# Editing a nanobody against a bacterial STAS domain

A proline, in a loop just past the end of a helix, gave this site its most distinctive feature: a rigid ring flanked by exposed backbone carbonyls. The target was a STAS domain-containing protein from a Solirubrobacterales bacterium, and the binder was a 117-residue nanobody. Structures and binding outcomes alike were computed here, and none was measured.

Target sequence: MALLMIEKSEMTFDLVESDGHSVTVTIRGELDMTNVDELSAAVAPHLDREPARLIVDVHDLRFADSSAIALWVQWATRVPDIELRDVPALLRRVVESMGLADTLKVA

Starting nanobody: QVQLQESGGGLVQPGGSLRLSCAASGFTLNNYATRWYRQAPGEEREFVAFIRPGSSSTNYADSVKGRFTISRDNGKNTLYLQMNSLKPEDTAVYFCVALSASLQQSWGQGTQVTVSS

Folding the sequences together gives this model.
């Protein structure tokens, strides 16, 4: 029973809806198990509106672990057209090694 | 393990129709988000159609709206793509994909569709 003080990684994000059909999520900093639930909770109402497209802009994302990738896969089960935009080379390699590059449309 | 097998591709004249099938084994297809993709020679793989897990909610690429219909038959555990009013630009290898929220993903091997006079 000693889980009281887990240090959260620094992460910020913005959400923008366009044209009523698209949602763009811009994520900055480090996305991992300490903060992924916060991002999930913020995005969920936008996915409930069943957008046709979700753009995940990660140009300023410095780190993502397997919990981040799992969240993006969960989004891909909800949204027909998902894209990871401006993916850093290391993150691209991880997504590709998991066989997810087409499903997450890594650009 | 999720396994998918496409069938129903072939050669068809412009304006014709084909129905693609994607039979799933080893799992319940209705629990998965399922998609059709296509890939023409020298092109990137392109989204075609989507059906949400557990529902009838569907989405289509603009290039196929009104001509293609995705459906799922839960009794046969099979995904379909009905393709009508086919055009030469629909020529491609078509793939079905199933994806779960628990990171389980399966791709079919692809089935060739050729639309030519």
């Amino acid at each position: 029973m000693a889980l009281l003080m887990i240090e959260k990684s620094e992460m910020t994000f913005d959400l923008v809806e366009s044209d009523g059909h698209s949602v763009t999520v811009t994520i900055r900093g480090e996305l991992d198990m300490t903060n992924v639930d916060e991002l999930s909770a913020a995005v969920a109402p936008h996915l409930d509106r069943e957008p046709a497209r979700l753009i995940v802009d990660v140009h300023d994302l410095r780190f993502a672990d397997s919990s981040a990738i799992a969240l993006w896969v969960q989004w891909a089960t909800r949204v027909p057209d998902i894209e990871l935009r401006d993916v850093p080379a290391l993150l691209r390699r991880v997504v590709e090694s998991m066989g997810l590059a087409d499903t997450l449309k890594v650009a | 393990q999720v396994q998918l097998q496409e069938s129903g591709g072939g050669l068809v004249q412009p304006g014709g129709s084909l129905r693609l099938s994607c039979a799933a084994s080893g799992f319940t297809l209705n629990n998965y988000a399922t998609r059709w993709y296509r890939q023409a020679p020298g092109e990137e793989r392109e989204f075609v159609a989507f059906i949400r897990p557990g529902s009838s909610s569907t989405n289509y690429a603009d290039s196929v709206k009104g001509r293609f219909t995705i459906s799922r038959d839960n009794g046969k555990n099979t995904l379909y793509l009905q393709m009508n009013s086919l055009k030469p630009e629909d020529t491609a290898v078509y793939f079905c994909v199933a994806l779960s929220a628990s990171l389980q993903q399966s791709w079919g091997q692809g089935t060739q569709v050729t639309v030519s006079s």

Numbering runs sequentially along each chain, without an antibody scheme. At the start, the target's Pro80 was surrounded by binder Arg35, Phe47, Phe50 and Asn59. CDR2 also reached target Glu50, CDR3 lay along the helix carrying Ala70 to Thr77, and the framework met target Asp102. Each round was made from, and compared with, the best design so far, called the template.

## Round 1: p.Asn31Asp

The edit p.Asn31Asp left computed binding essentially unchanged. Neither the amide nor the carboxylate at this CDR1 position held a steady contact with the target, so the new charge had no evident partner. The template stayed.

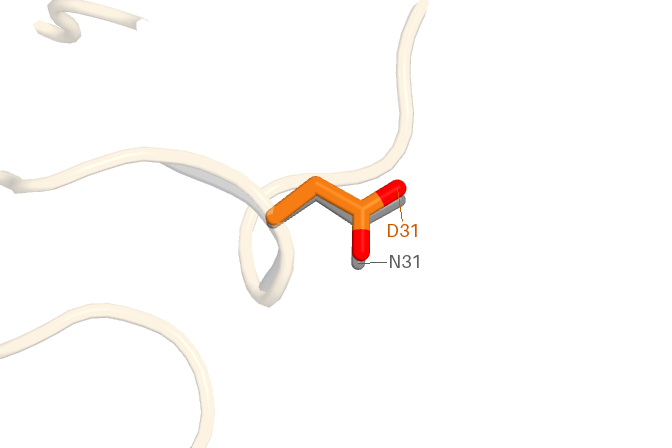
The p.Asn31Asp edit, with the old side chain gray and the new one orange; target residues, blue in close-ups, are too distant to appear here. Only one of the repeated predictions is pictured each time, with dashes for its possible hydrogen bonds; the description keeps to bonds found in a majority of the models.

## Round 2: p.Pro53Thr + p.Gln105Ala

Together, p.Pro53Thr + p.Gln105Ala brought a large predicted loss. In CDR2, Pro53 had only grazed target Thr77, while Gln105 in CDR3 had hydrogen-bonded to target Thr103 and the Gly99 backbone. The variant could not be placed reliably. Alanine cannot make those bonds, but removing proline may also have loosened CDR2. Neither edit was kept.

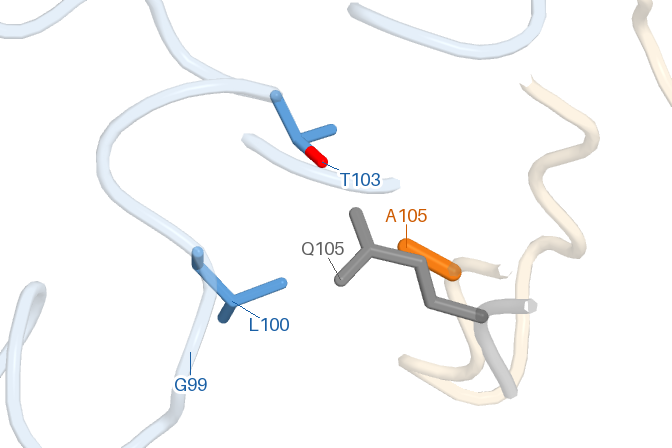
The p.Gln105Ala edit beside target Gly99, Leu100 and Thr103.

## Round 3: p.Leu103Ile

With p.Leu103Ile, the modelled interface improved. Leucine at this CDR3 position had rested against target Ala70 and Val73. Isoleucine kept both and reached Leu100, although binder Leu99 lost its contact with target Thr103. Moving the branch closer to the backbone probably suited the shape of this hydrophobic patch. The variant became the template.

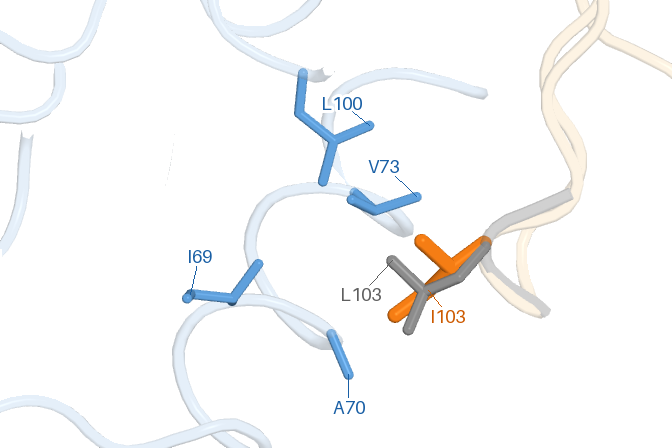
The p.Leu103Ile edit among target Ile69, Ala70, Val73 and Leu100.

## Round 4: p.Arg35Lys

Computed binding went down sharply with p.Arg35Lys. Arginine, in CDR1, had hydrogen-bonded to the backbone of target Ala76, Val79 and Pro80. Lysine kept the Val79 and Pro80 bonds and leaned on the proline, but lost Ala76. New CDR3 contacts with target Gln74 and Thr103 did not compensate.

Positive charge alone was evidently insufficient. Arginine's flat guanidinium group spreads its hydrogen-bond donors widely, which probably let it span carbonyls that lysine's compact amino group could not. Arg35 was retained.

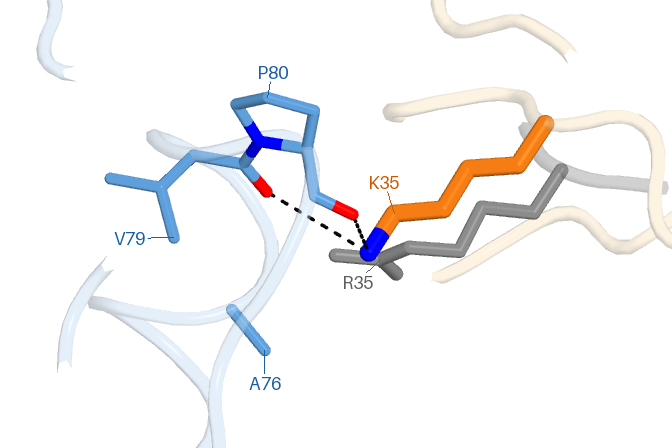
The p.Arg35Lys edit facing target Ala76, Val79 and Pro80.

## Round 5: p.Arg52Ile

The edit p.Arg52Ile produced a large predicted loss. This CDR2 arginine had lain against target Glu50, formed a salt bridge with it and hydrogen-bonded to the Arg78 backbone. No dependable binding position emerged with isoleucine, whose short, nonpolar side chain could replace neither polar interaction. The template kept Arg52.

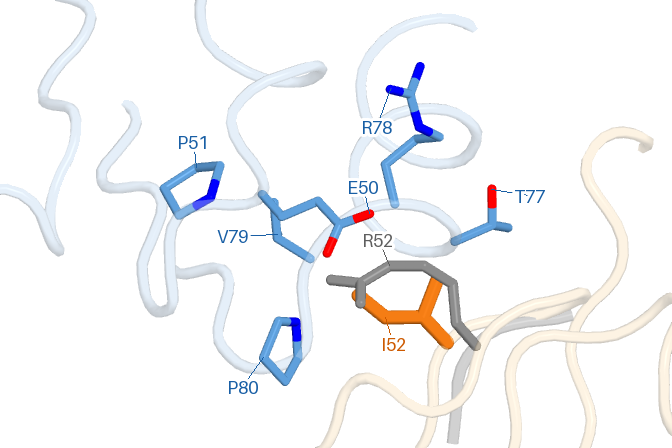
The p.Arg52Ile edit near target Glu50, Arg78 and their neighbours.

## Round 6: p.Arg52Ile + p.Leu99Thr

Under p.Arg52Ile + p.Leu99Thr, the modelled interface deteriorated severely, and the nanobody's placement was uncertain. Leu99 in CDR3 had covered target Val73, Ala76 and Thr77, a surface that the smaller, more polar threonine might cover poorly. However, p.Arg52Ile had caused a large predicted loss by itself, so the threonine could not be judged. Both edits were discarded.

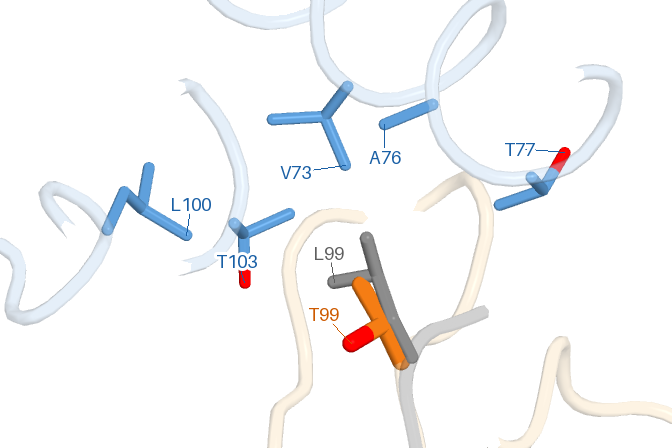
The p.Leu99Thr edit by target Val73, Ala76, Thr77, Leu100 and Thr103.

## Round 7: p.Phe50Leu + p.Ser57Thr

The CDR2 pair p.Phe50Leu + p.Ser57Thr sent computed binding far down. Phe50 had packed against target Val79 and Pro80, and Ser57 had hydrogen-bonded to target Glu50. The variant gave no trustworthy complex. Leucine lacks a flat face to lay against proline, while threonine keeps the hydroxyl but adds a methyl that could crowd it. Either might have mattered, and the template was unchanged.

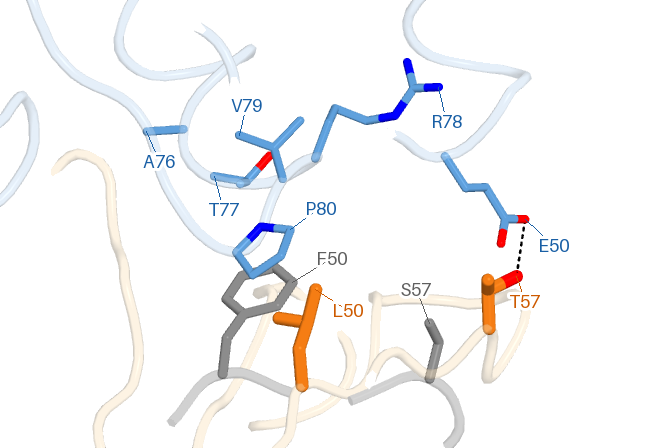
The p.Phe50Leu + p.Ser57Thr edits with target Glu50 and the stretch from Ala76 to Pro80.

## Round 8: p.Ile103Met + p.Gln105Thr

A predicted loss followed p.Ile103Met + p.Gln105Thr. Methionine kept isoleucine's contacts and added target Ile69 and Met98. Threonine, shorter than glutamine, merely brushed target Leu100 and Thr103, and the hydrogen bonds to Gly99 and Thr103 disappeared. Wider hydrophobic coverage may have failed to repay those bonds, though the edits were not tested separately. Neither was carried forward.

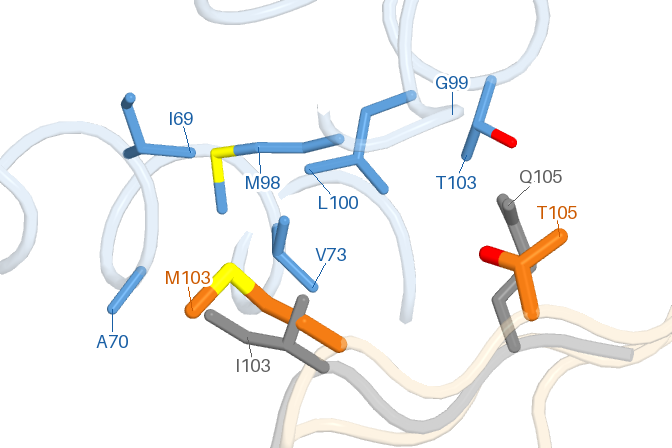
The p.Ile103Met + p.Gln105Thr edits near target Ile69, Ala70, Val73, Met98, Gly99 and Thr103.

## Round 9: p.Arg35Glu + p.Phe50Trp

Combining p.Arg35Glu + p.Phe50Trp led to a large predicted loss, with no reliable placement on the target. Glutamate put a negative hydrogen-bond acceptor where arginine had donated to the target's carbonyls around Pro80. Tryptophan may also have been too bulky for phenylalanine's space beside Val79 and Pro80, but its own effect remained unknown. The template stood.

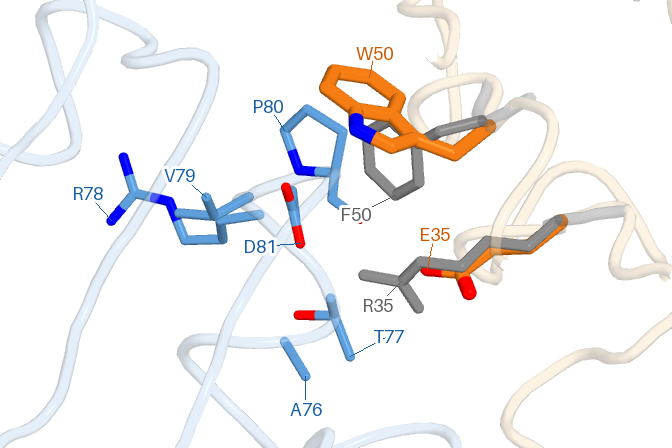
The p.Arg35Glu + p.Phe50Trp variant overlaid on the earlier design's pose, with target Ala76 to Asp81.

## Round 10: p.Asn59Met

The modelled interface deteriorated with p.Asn59Met. Methionine preserved this CDR2 position's contact with target Pro80 and added Ala52. Elsewhere, binder Leu99 regained target Thr103, but binder Arg52 came close to target Arg78. Repulsion between those positive charges could have contributed, although the contacts did not settle the cause. Asn59 stayed.

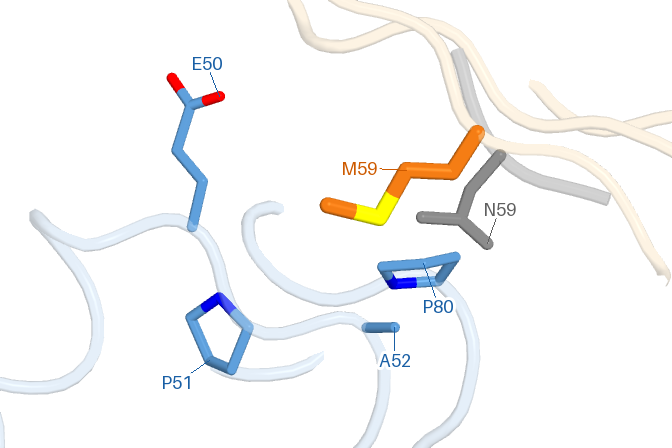
The p.Asn59Met edit next to target Glu50, Pro51, Ala52 and Pro80.

## Round 11: p.Phe50Thr

On its own, p.Phe50Thr lowered computed binding steeply. The phenyl ring had covered target Val79 and Pro80, and with threonine no convincing complex was found. Aromatic faces pack well against proline rings, and a small polar side chain probably left that surface uncovered. The edit was dropped.

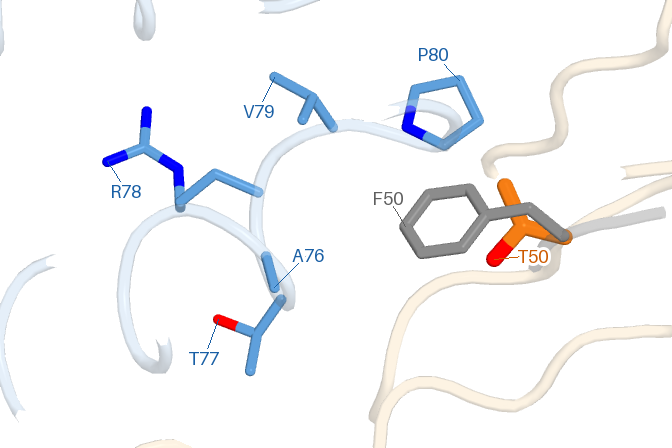
The p.Phe50Thr edit opposite target Ala76 to Pro80.

## Round 12: p.Ala33Leu + p.Leu99Met

The pair p.Ala33Leu + p.Leu99Met gave a large predicted loss. Ala33 in CDR1 had touched target Thr77, which Leu99 also contacted along with Val73 and Ala76. The variant had no well-defined binding position. A larger residue at 33 and a longer one at 99 may have overcrowded the helix face, but their effects could not be separated. Both were set aside.

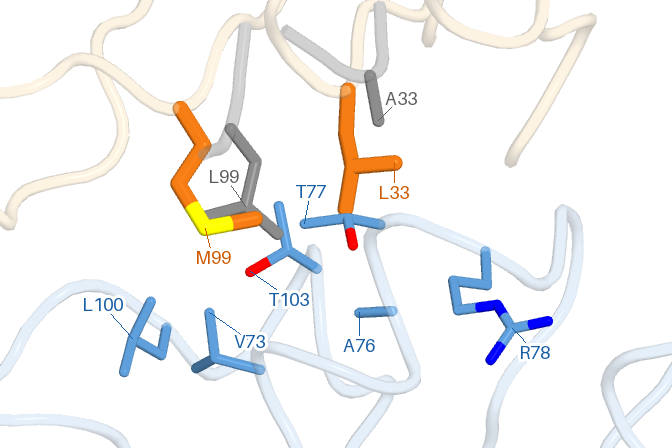
The p.Ala33Leu + p.Leu99Met variant overlaid on the earlier design's pose, near target Val73, Ala76 and Thr77.

## Round 13: p.Asn31Asp + p.Thr34Leu

Computed binding went up with p.Asn31Asp + p.Thr34Leu. Neither CDR1 position contacted the target steadily before or after, so direct contacts did not explain the result. Because p.Asn31Asp alone had been neutral on an earlier template, Leu34 or the combination seemed the likelier cause. Position 34 usually points into a nanobody's core, where leucine might steady the neighbouring Ala33 and Arg35. Both edits entered the template.

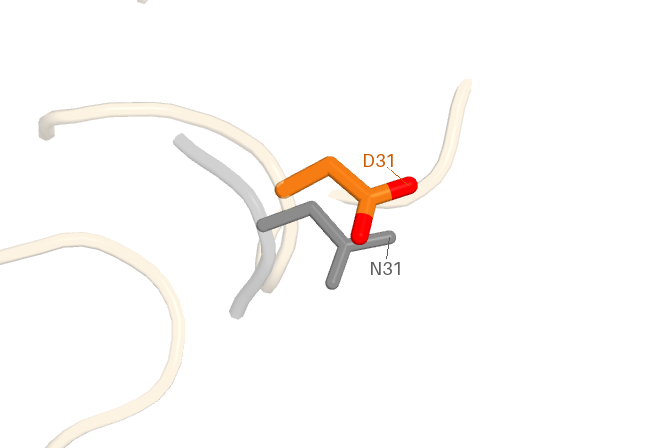
The p.Asn31Asp edit, with no target residue near enough to be drawn.

## Round 14: p.Phe50Tyr

The edit p.Phe50Tyr made no appreciable difference to predicted binding. In this template, Phe50 contacted target Arg78, Val79 and Pro80. Tyrosine kept Val79 and Pro80 and added a hydrogen bond to the Thr77 backbone. Meanwhile, binder Phe47 lost Pro80, and binder Arg52 moved against the like-charged target Arg78. The shared ring apparently preserved the main packing, while the other changes may have cancelled out. Phe50 remained.

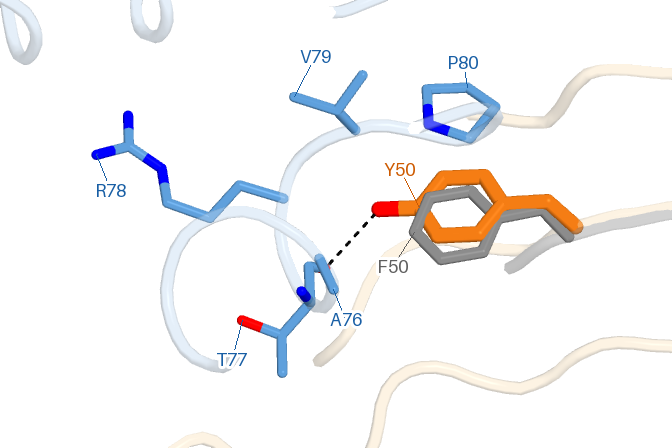
The p.Phe50Tyr edit alongside target Ala76, Thr77, Arg78, Val79 and Pro80.

## Round 15: p.Ser100Glu + p.Ile103Ser

With p.Ser100Glu + p.Ile103Ser in CDR3, computed binding went down. Position 100 only skimmed target Val73 and Thr77 as either residue. Ile103 had by now covered target Ala70, Val73, Met98 and Leu100, whereas serine reached only Val73. Uncovering that hydrophobic patch was the likelier cause, though a cost from glutamate could not be excluded. Neither edit was adopted.

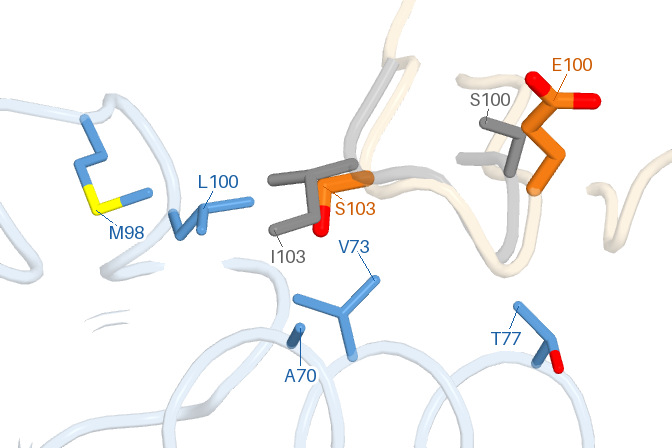
The p.Ser100Glu + p.Ile103Ser edits with target Ala70, Val73, Thr77, Met98 and Leu100.

## Round 16: p.Arg52Tyr + p.Ser57Asn

The edits p.Arg52Tyr + p.Ser57Asn resulted in a predicted loss. Tyrosine lay against target Arg78 but gave up arginine's hydrogen bond to that backbone and its contact with Glu50. Asparagine scarcely reached Glu50, to which serine had hydrogen-bonded. Binder Phe50 also lost target Arg78 and Val79, suggesting that the pair loosened CDR2 more broadly. The template was retained.

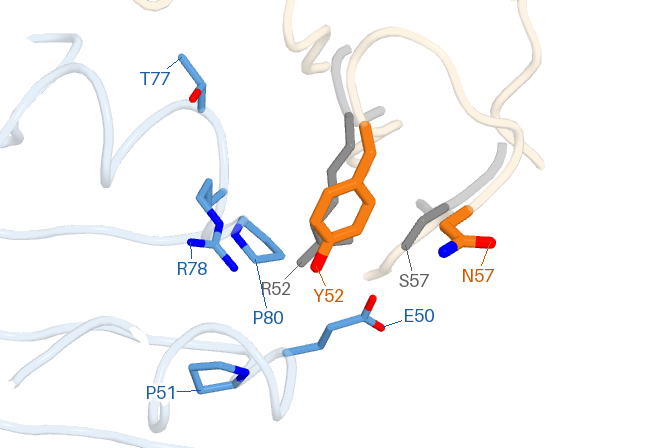
The p.Arg52Tyr + p.Ser57Asn edits near target Glu50, Pro51, Thr77, Arg78 and Pro80.

## Round 17: p.Phe50Leu + p.Asn59Val

The modelled interface deteriorated badly with p.Phe50Leu + p.Asn59Val. Both original residues had contacted target Pro80, and the variant could not be positioned with confidence. Losing the aromatic ring would fit round 11, but the branched valine might also have contributed. Neither edit was kept.

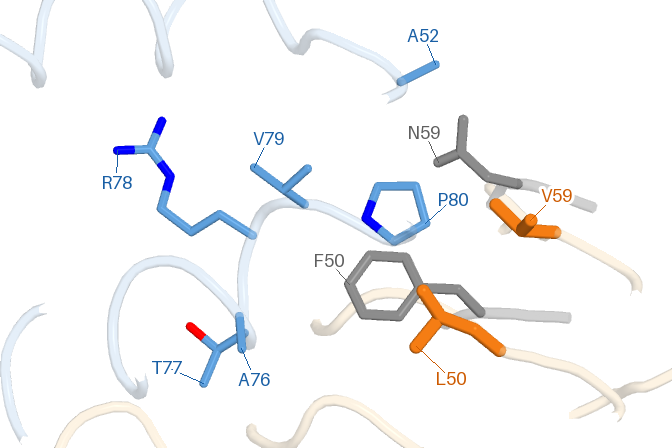
The p.Phe50Leu + p.Asn59Val edits around target Ala52 and Ala76 to Pro80.

## The resulting design

The best design was the round 13 template, carrying p.Asn31Asp + p.Thr34Leu + p.Leu103Ile. It represented a predicted gain over the start, with a moderately confident modelled interface.

Final nanobody: QVQLQESGGGLVQPGGSLRLSCAASGFTLNDYALRWYRQAPGEEREFVAFIRPGSSSTNYADSVKGRFTISRDNGKNTLYLQMNSLKPEDTAVYFCVALSASIQQSWGQGTQVTVSS

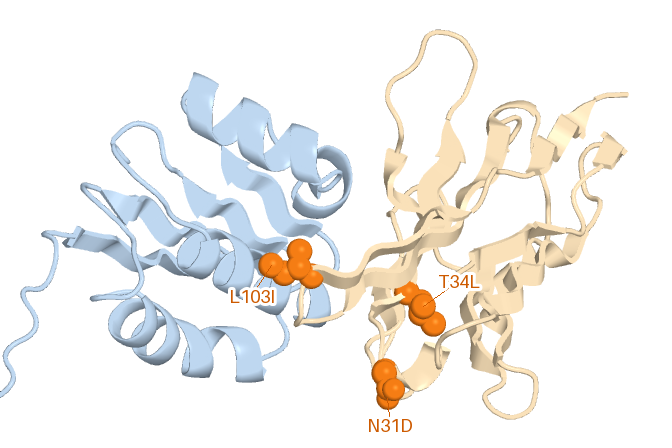
The final complex, with the target pale blue, the binder pale orange and side chains that differ from the start as orange spheres.

## What this target wants from a binder

Around target Pro80, the predictions favored binder Arg35 donating to backbone carbonyls and a phenylalanine or tyrosine ring at binder position 50. Toward target Glu50 and the Arg78 backbone, they favored Arg52, with Ser57 as a supporting donor. On the helix face, they favored isoleucine at 103 against the target's hydrophobic patch, and Leu34 with Asp31 away from direct contact.

Binder Ala33, Leu99 and Gln105 were changed only in pairs, so the case for a small residue, a branched hydrophobe and a long polar side chain there was weaker. The framework contacts of Tyr37, Arg45 and Trp107 with target Asp102, and of Phe47 with Pro80, were never tested by editing those residues.

The predictions argued against lysine at 35, threonine at 50, isoleucine at 52 and methionine at 59, and more tentatively against shortening 103 or 105. Added contacts did not reliably raise computed binding, least of all when an existing hydrogen bond was lost.